The binder covers a helical surface of TrmB, a transcriptional regulator from Acidianus. Aromatic and aliphatic side chains make much of this surface hydrophobic, with charged and polar groups mixed in.

Target sequence: MEFKIQFPDGRQVDFHKLVEFLYGITDSEMNILHLLLSTDEKLSVEDISERLKIAKTSISKPVNILLSKGLIMRDKTEGEGKRRPKYLYYTDKNAVYNKIVNDLEAIAKIFCEKYKSHVESVVAK

The starting design is a minibinder of 63 residues in three helices: MTNFEMLDMLLSILVDSIDDFQDAIRNGEPESVVERRQNILVRWILEFVKELRKGGFFEFLFN

Co-folded model of the target and the binder:
């Protein structure tokens, strides 16, 4: 287990549940996100496939979902000479951490604002 | 209690609150039950965020 992050088992399970709730992602997406958070390397689809032991065809959709939610990023490699470019995926640990904290607070505020708006609507009549 | 032990406890409580809220929705519980579970969830979200903002959370989540 040459690249595995060592969480206490309960903390990893709980962290995954929190992030899945917060962003509405599946275990497949969360596992890819966790891999990218566990390394400073930018990874190709081939790299992700090898490290997670999943088929390359299972990566494209989850990665696009993670990109759309702003949880990961990608760079297009410049072809050196005649080498074809490809996408490398990565994330910024500090940016994701701050995003999680801010989005948790935002959800709590949204729930509070819905309650306040309902009460104000009733009282205003 | 260490900062990590506090964060572990709060995270566990928060996840339990998420499960309770989602279960209420999944089981079709009355709106009053769902609202109560939502209010409890909000409280634990805010407690967890408060503790996270004190610092050291990067090592907690990604170490």
């Amino acid at each position: 287990m040459e690249f595995k992050i060592q969480f206490p088992d309960g903390r990893q399970v709980d962290f995954h549940k929190l992030v899945e709730f917060l962003y509405g992602i599946t275990d497949s997406e969360m596992n890819i996100l966790h891999l990218l958070l566990s390394t400073d390397e930018k990874l190709s689809v081939e790299d992700i496939s090898e490290r997670l032991k999943i088929a390359k065809t299972s990566i494209s959709k989850p990665v696009n979902i993670l990109l759309s939610k702003g949880l990961i990023m990608r760079d297009k490699t410049e072809g050196e000479g005649k080498r074809r470019p490809k996408y490398l995926y990565y994330t910024d640990k500090n940016a994701v951490y701050n995003k999680i904290v801010n989005d948790l607070e935002a959800i709590a505020k949204i729930f509070c604002e819905k309650y306040k708006s309902h009460v104000e609507s009733v009282v205003a009549k | 209690m260490t900062n990590f032990e506090m964060l572990d406890m709060l995270l566990s409580i928060l996840v339990d609150s998420i499960d309770d809220f989602q279960d209420a929705i999944r089981n079709g519980e009355p709106e009053s039950v769902v609202e109560r579970r939502q209010n409890i969830l909000v409280r634990w979200i805010l407690e967890f965020v408060k503790e996270l903002r004190k610092g050291g959370f990067f090592e907690f989540l990604f170490n």

Every structure and effect here is computed rather than measured, and comes from comparing modelled interfaces. Each mutant is judged against the parent, the best design up to that point.

## V49L

What does V49L do in the binder's second helix?

Prediction: The mutant ranks far worse. The parent's Val49 rests against target Leu104, but with leucine the binder has no reliable modelled placement. Both side chains are hydrophobic, so leucine's length or shape may be the problem.

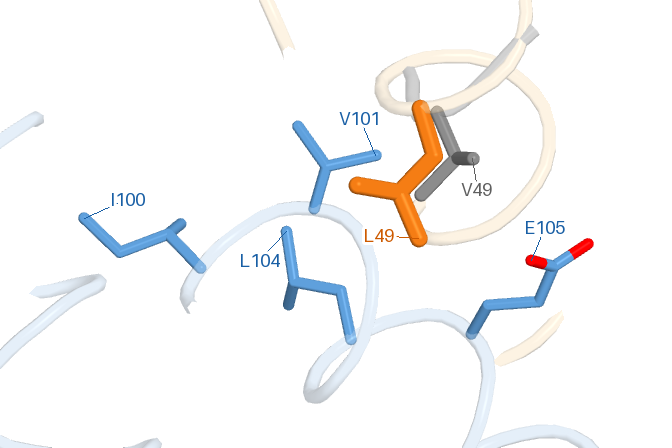
V49L overlaid on the parent's pose near target Val101, Leu104 and Glu105, with the old side chain gray, the new one orange and target residues blue. These views use one predicted model apiece and draw its polar contacts as dashes; the text goes by what most predictions agree on, which may be fewer bonds.

## Q38F

How does Q38F, earlier in the same helix, fare?

Prediction: Predicted affinity is much lower. Binder Gln38 lies against target Phe111. Aromatic rings often pair well, yet this mutant yields no convincing complex, perhaps because a rigid ring cannot fit where flexible glutamine does.

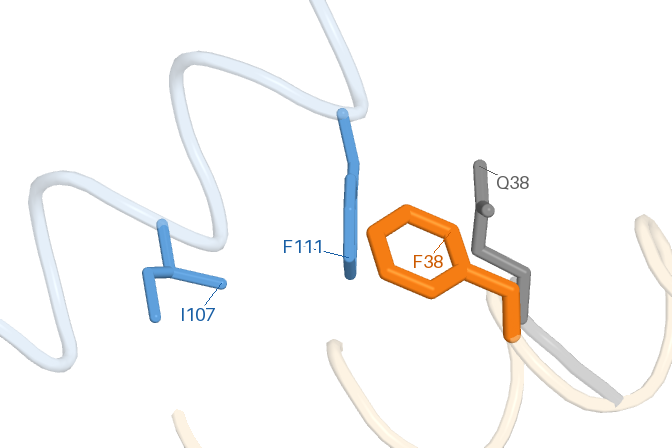
Q38F overlaid on the parent's pose, beside target Ile107 and Phe111.

## E35L

What happens when E35L removes a charge from helix 2?

Prediction: The mutation is predicted to strengthen binding. Binder Glu35 has no consistent partner, whereas leucine settles against target Tyr115 and His118, whose rings plausibly suit a nonpolar neighbour. Binder Gln38 also gains a hydrogen bond to the backbone of target Phe111, and binder Leu41 reaches target Phe21, although binder Ile45 leaves target Ala108. This mutant becomes the parent.

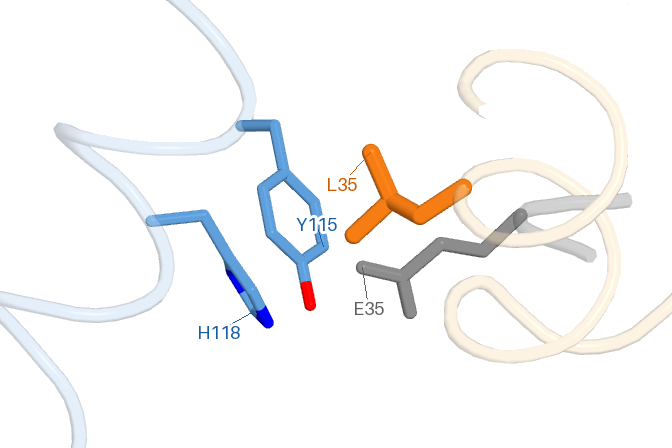
E35L with target Tyr115 and His118.

## F57G

What comes of F57G, which removes a ring from helix 3?

Prediction: The mutant ranks better. In this parent, Phe57 makes no lasting target contact, and glycine only grazes target Tyr97. Nearby, binder Phe58 gains target Asn94, and binder Phe62 gains target Val96 and Tyr97, while binder Leu11, Phe48 and Leu52 lose some packing. Glycine may let helix 3 settle differently. F57G is carried forward.

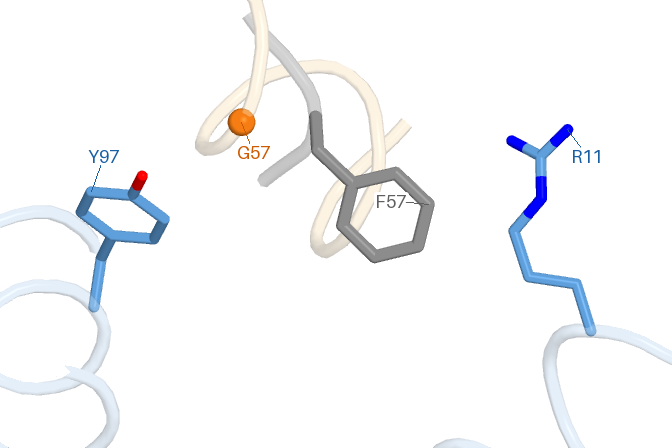
F57G with target Arg11 and Tyr97.

## V15W

How does helix 1 respond to V15W?

Prediction: The predicted effect is strongly negative. Like valine, tryptophan lies against target Asp14 and Lys17. However, binder Asp8 loses its salt bridge to target Arg11, and binder Phe21 and Leu41 both part from the target's Phe21. The bulky ring may push the binder out of position.

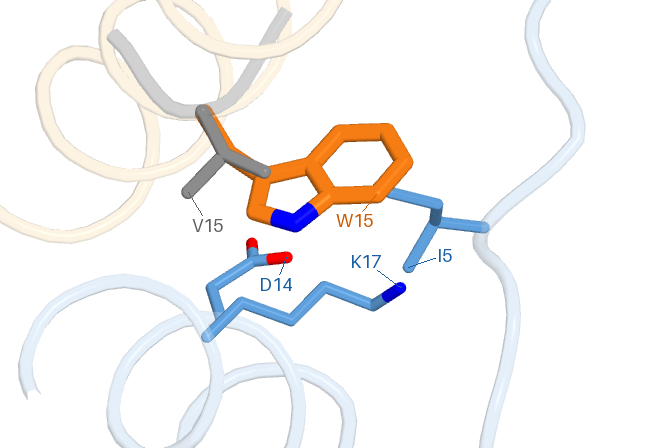
V15W with target Ile5, Asp14 and Lys17.

## F58E

What if F58E puts an acid in helix 3?

Prediction: Predicted affinity is about the same, so the parent stays. Glutamate keeps phenylalanine's contacts with target Lys93, Asn94 and Tyr97 and adds a hydrogen bond to that asparagine, while binder Ile18 loses target Leu18. This partly polar patch seems to accept either chemistry.

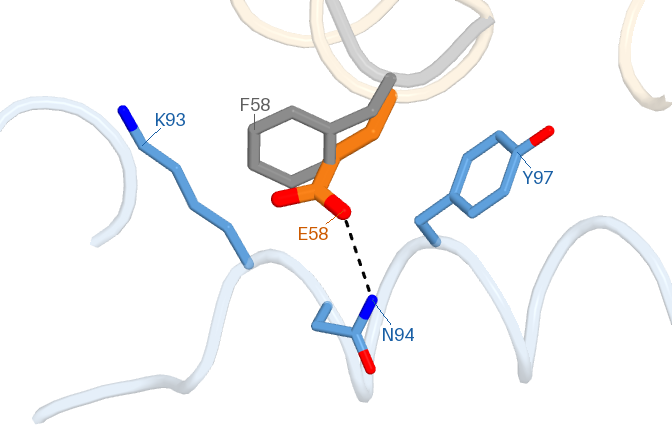
F58E with target Lys93, Asn94 and Tyr97.

## L11A

Where does L11A, in helix 1, rank?

Prediction: It ranks far worse than the parent. Binder Leu11 touches target Asp14, and in the starting design also meets target Phe15 and Leu18. With alanine, no dependable binding arrangement emerges, suggesting that leucine fills space a methyl group cannot.

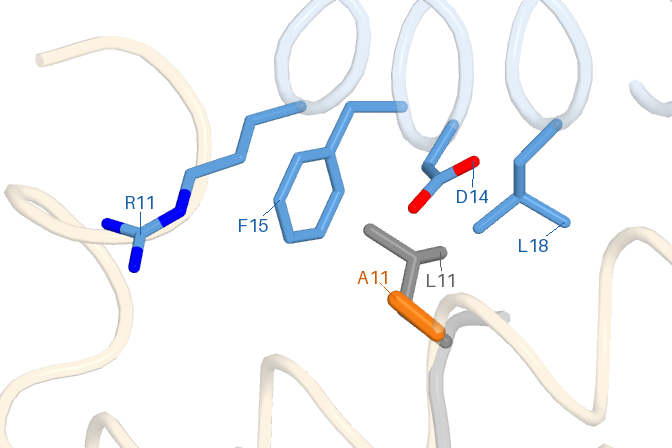
L11A with target Arg11, Asp14, Phe15 and Leu18.

## D8K

What does reversing a charge in helix 1 with D8K do?

Prediction: The predicted effect is roughly neutral, and the mutation is not kept. Aspartate's salt bridge to target Arg11 gives way to a lysine lying against that arginine despite their like charges. Binder Leu11 gains target Phe15, and binder Phe58 trades target Lys93 and Asn94 for Phe15 and Ile100. Such repacking may offset any repulsion.

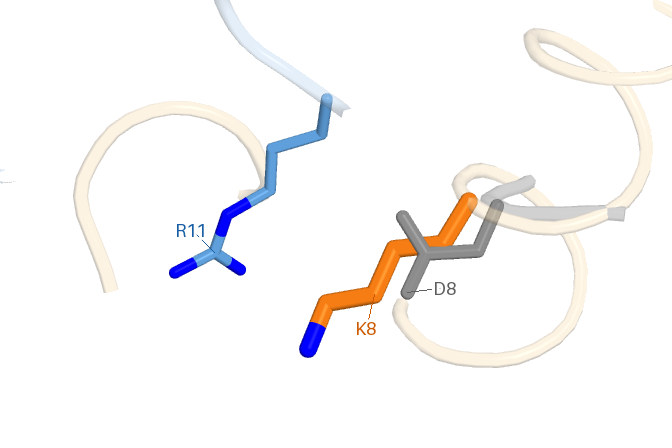
D8K with target Arg11.

## G57V

How does G57V, in helix 3, compare?

Prediction: It is predicted to weaken binding. Valine presses against target Tyr97, which glycine merely brushes, so the added contact does not explain the result. With valine and phenylalanine both ranking below glycine, this position may benefit from small size or backbone freedom.

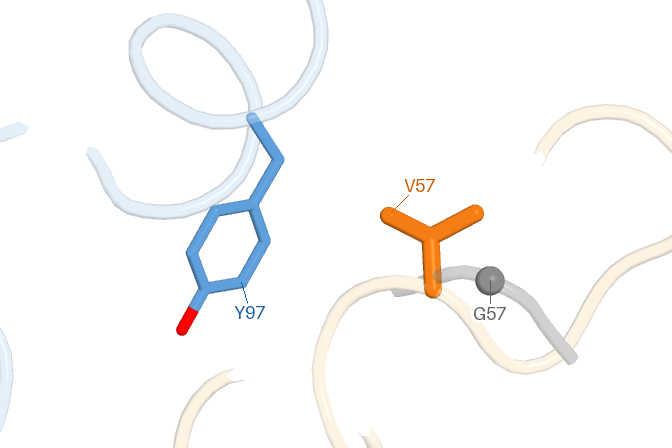
G57V with target Tyr97.

## D8A

What follows when D8A puts a small, neutral residue in helix 1?

Prediction: Predicted affinity is far lower. The salt bridge to target Arg11 disappears, and alanine meets target Phe7. Binder Phe4 and Leu61 pick up target Pro8 and Ile5 respectively, while binder Leu11 and Val15 lose target Asp14. Since lysine is tolerated here, the missing bridge is an insufficient explanation. A small nonpolar residue may encourage a poorer arrangement around the target's N-terminus.

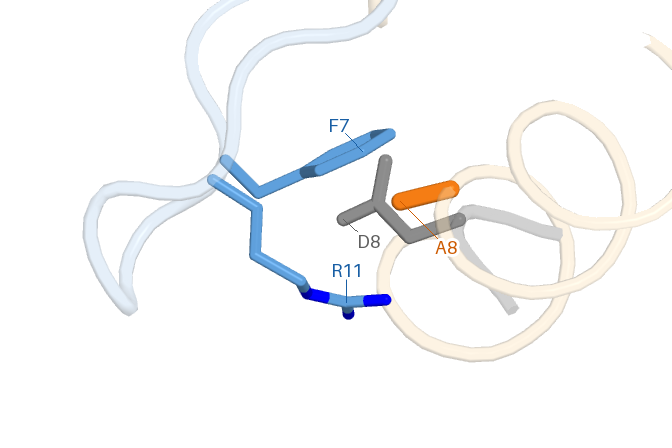
D8A with target Phe7 and Arg11.

## N39F

What is the effect of N39F in helix 2?

Prediction: The ranking hardly moves, and the parent stays. Asparagine and phenylalanine both lean on target Tyr115, and the larger ring finds no additional partner.

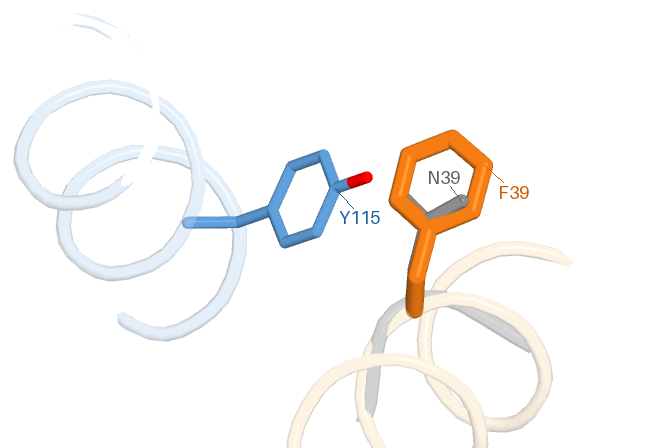
N39F with target Tyr115.

## L52F

How does L52F, late in helix 2, fare?

Prediction: The predicted effect is negative. The parent's Leu52 makes a backbone hydrogen bond to target Tyr97, whereas phenylalanine lies against target Tyr97 and Val101. Binder Val49 shifts from target Leu104 to Val101, and binder Leu41 and Phe58 lose target Phe21 and Lys93 respectively. Making room for the ring appears to cost packing elsewhere.

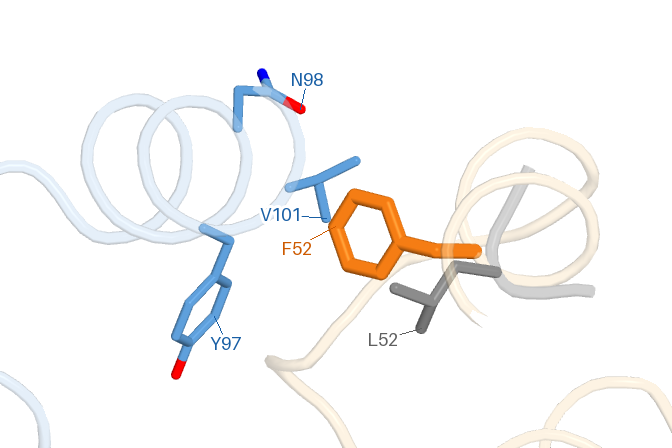
L52F with target Tyr97, Asn98 and Val101.

## E31T

What does E31T do at the other end of helix 2?

Prediction: It is predicted to weaken binding greatly. Binder Glu31 sits against target His118, and the threonine mutant cannot be placed on the target with confidence. Threonine is shorter, uncharged and less favorable in helices, any of which could matter.

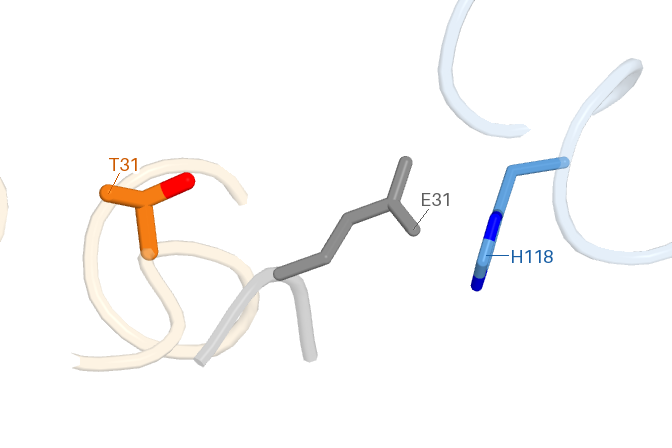
E31T overlaid on the parent's pose, beside target His118.

## D8E

What if D8E lengthens the acidic side chain in helix 1?

Prediction: Predicted affinity is essentially unchanged, and aspartate stays. Glutamate loses the salt bridge to target Arg11 and finds no stable replacement, further suggesting that the bridge itself is dispensable.

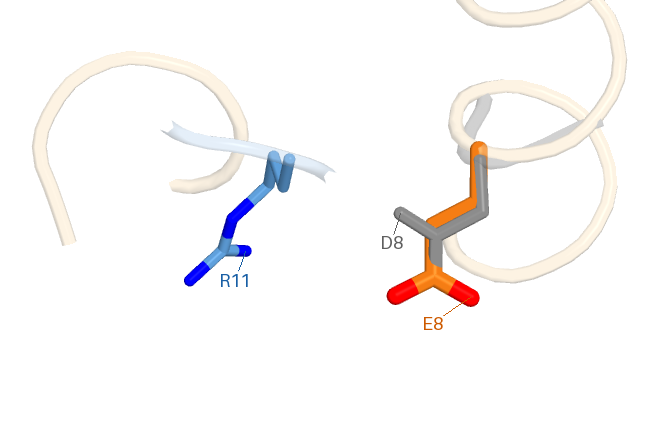
D8E with target Arg11.

## N39E

Where does N39E, which adds a charge to helix 2, rank?

Prediction: It ranks about level with the parent and is not kept. Glutamate only skims target Tyr115, where asparagine makes fuller contact, and binder Asp8 loses its bridge to target Arg11. Binder position 39 seems tolerant of quite different side chains.

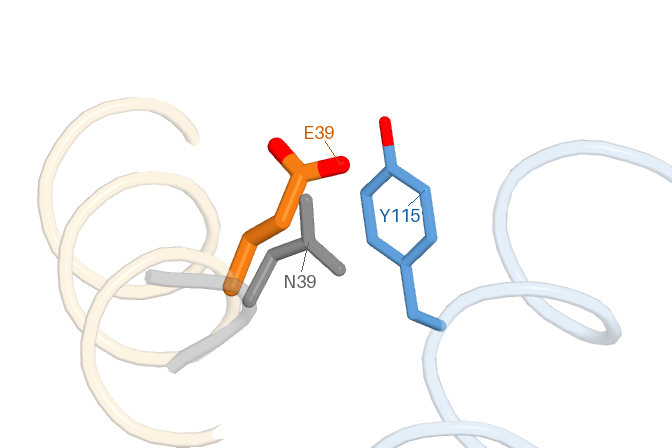
N39E with target Tyr115.

## V42G

What happens when V42G removes a side chain midway along helix 2?

Prediction: Predicted affinity is higher. Binder Val42 sits against target Ala108 and Phe111, while glycine makes only glancing contact with these and Cys112. Elsewhere, binder Arg36, Leu46 and Phe48 gain target Tyr115, Glu105 and Leu18 respectively, though target Phe111 loses its contact with binder Phe21 and its hydrogen bond from binder Gln38. Glycine usually destabilizes helices, but here it may let this one lie closer to the target. V42G is kept.

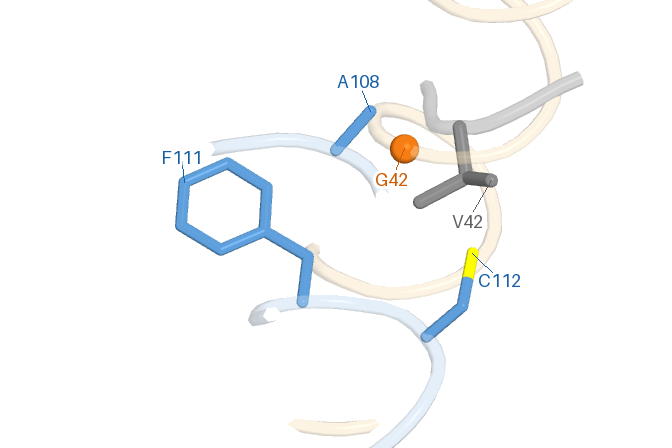
V42G with target Ala108, Phe111 and Cys112.

## What this target wants

The best design overall carries E35L/V42G/F57G and ranks far better than the start, with a confidently predicted interface.

Final sequence: MTNFEMLDMLLSILVDSIDDFQDAIRNGEPESVVLRRQNILGRWILEFVKELRKGGGFEFLFN

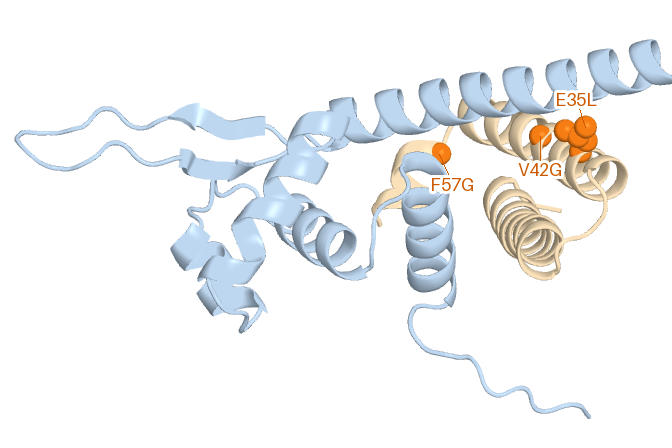
The final complex, with the target pale blue, the binder pale orange and the E35L/V42G/F57G positions as orange spheres.

The predictions favor a largely hydrophobic binder face with carefully sized side chains. In helix 1, binder Leu11, Leu14 and Ile18 cover target Leu18. In helix 2, binder Ile45, Phe48 and Val49 gather around target Leu104, and a leucine at position 35 suits target Tyr115 and His118. In helix 3, binder Leu61 and Phe62 cover target Phe15 and Tyr97. Binder Asp19 and Arg53 add modelled salt bridges to target Lys17 and Glu105, though no mutant tests them.

Glycine is favored at binder positions 42 and 57. Position 8 accepts either charge, and positions 39 and 58 accept aromatic or acidic residues. The predictions favor keeping binder Glu31 over threonine, avoiding alanine at positions 8 and 11, and avoiding extra bulk in place of Val15, Gln38, Val49 and Leu52.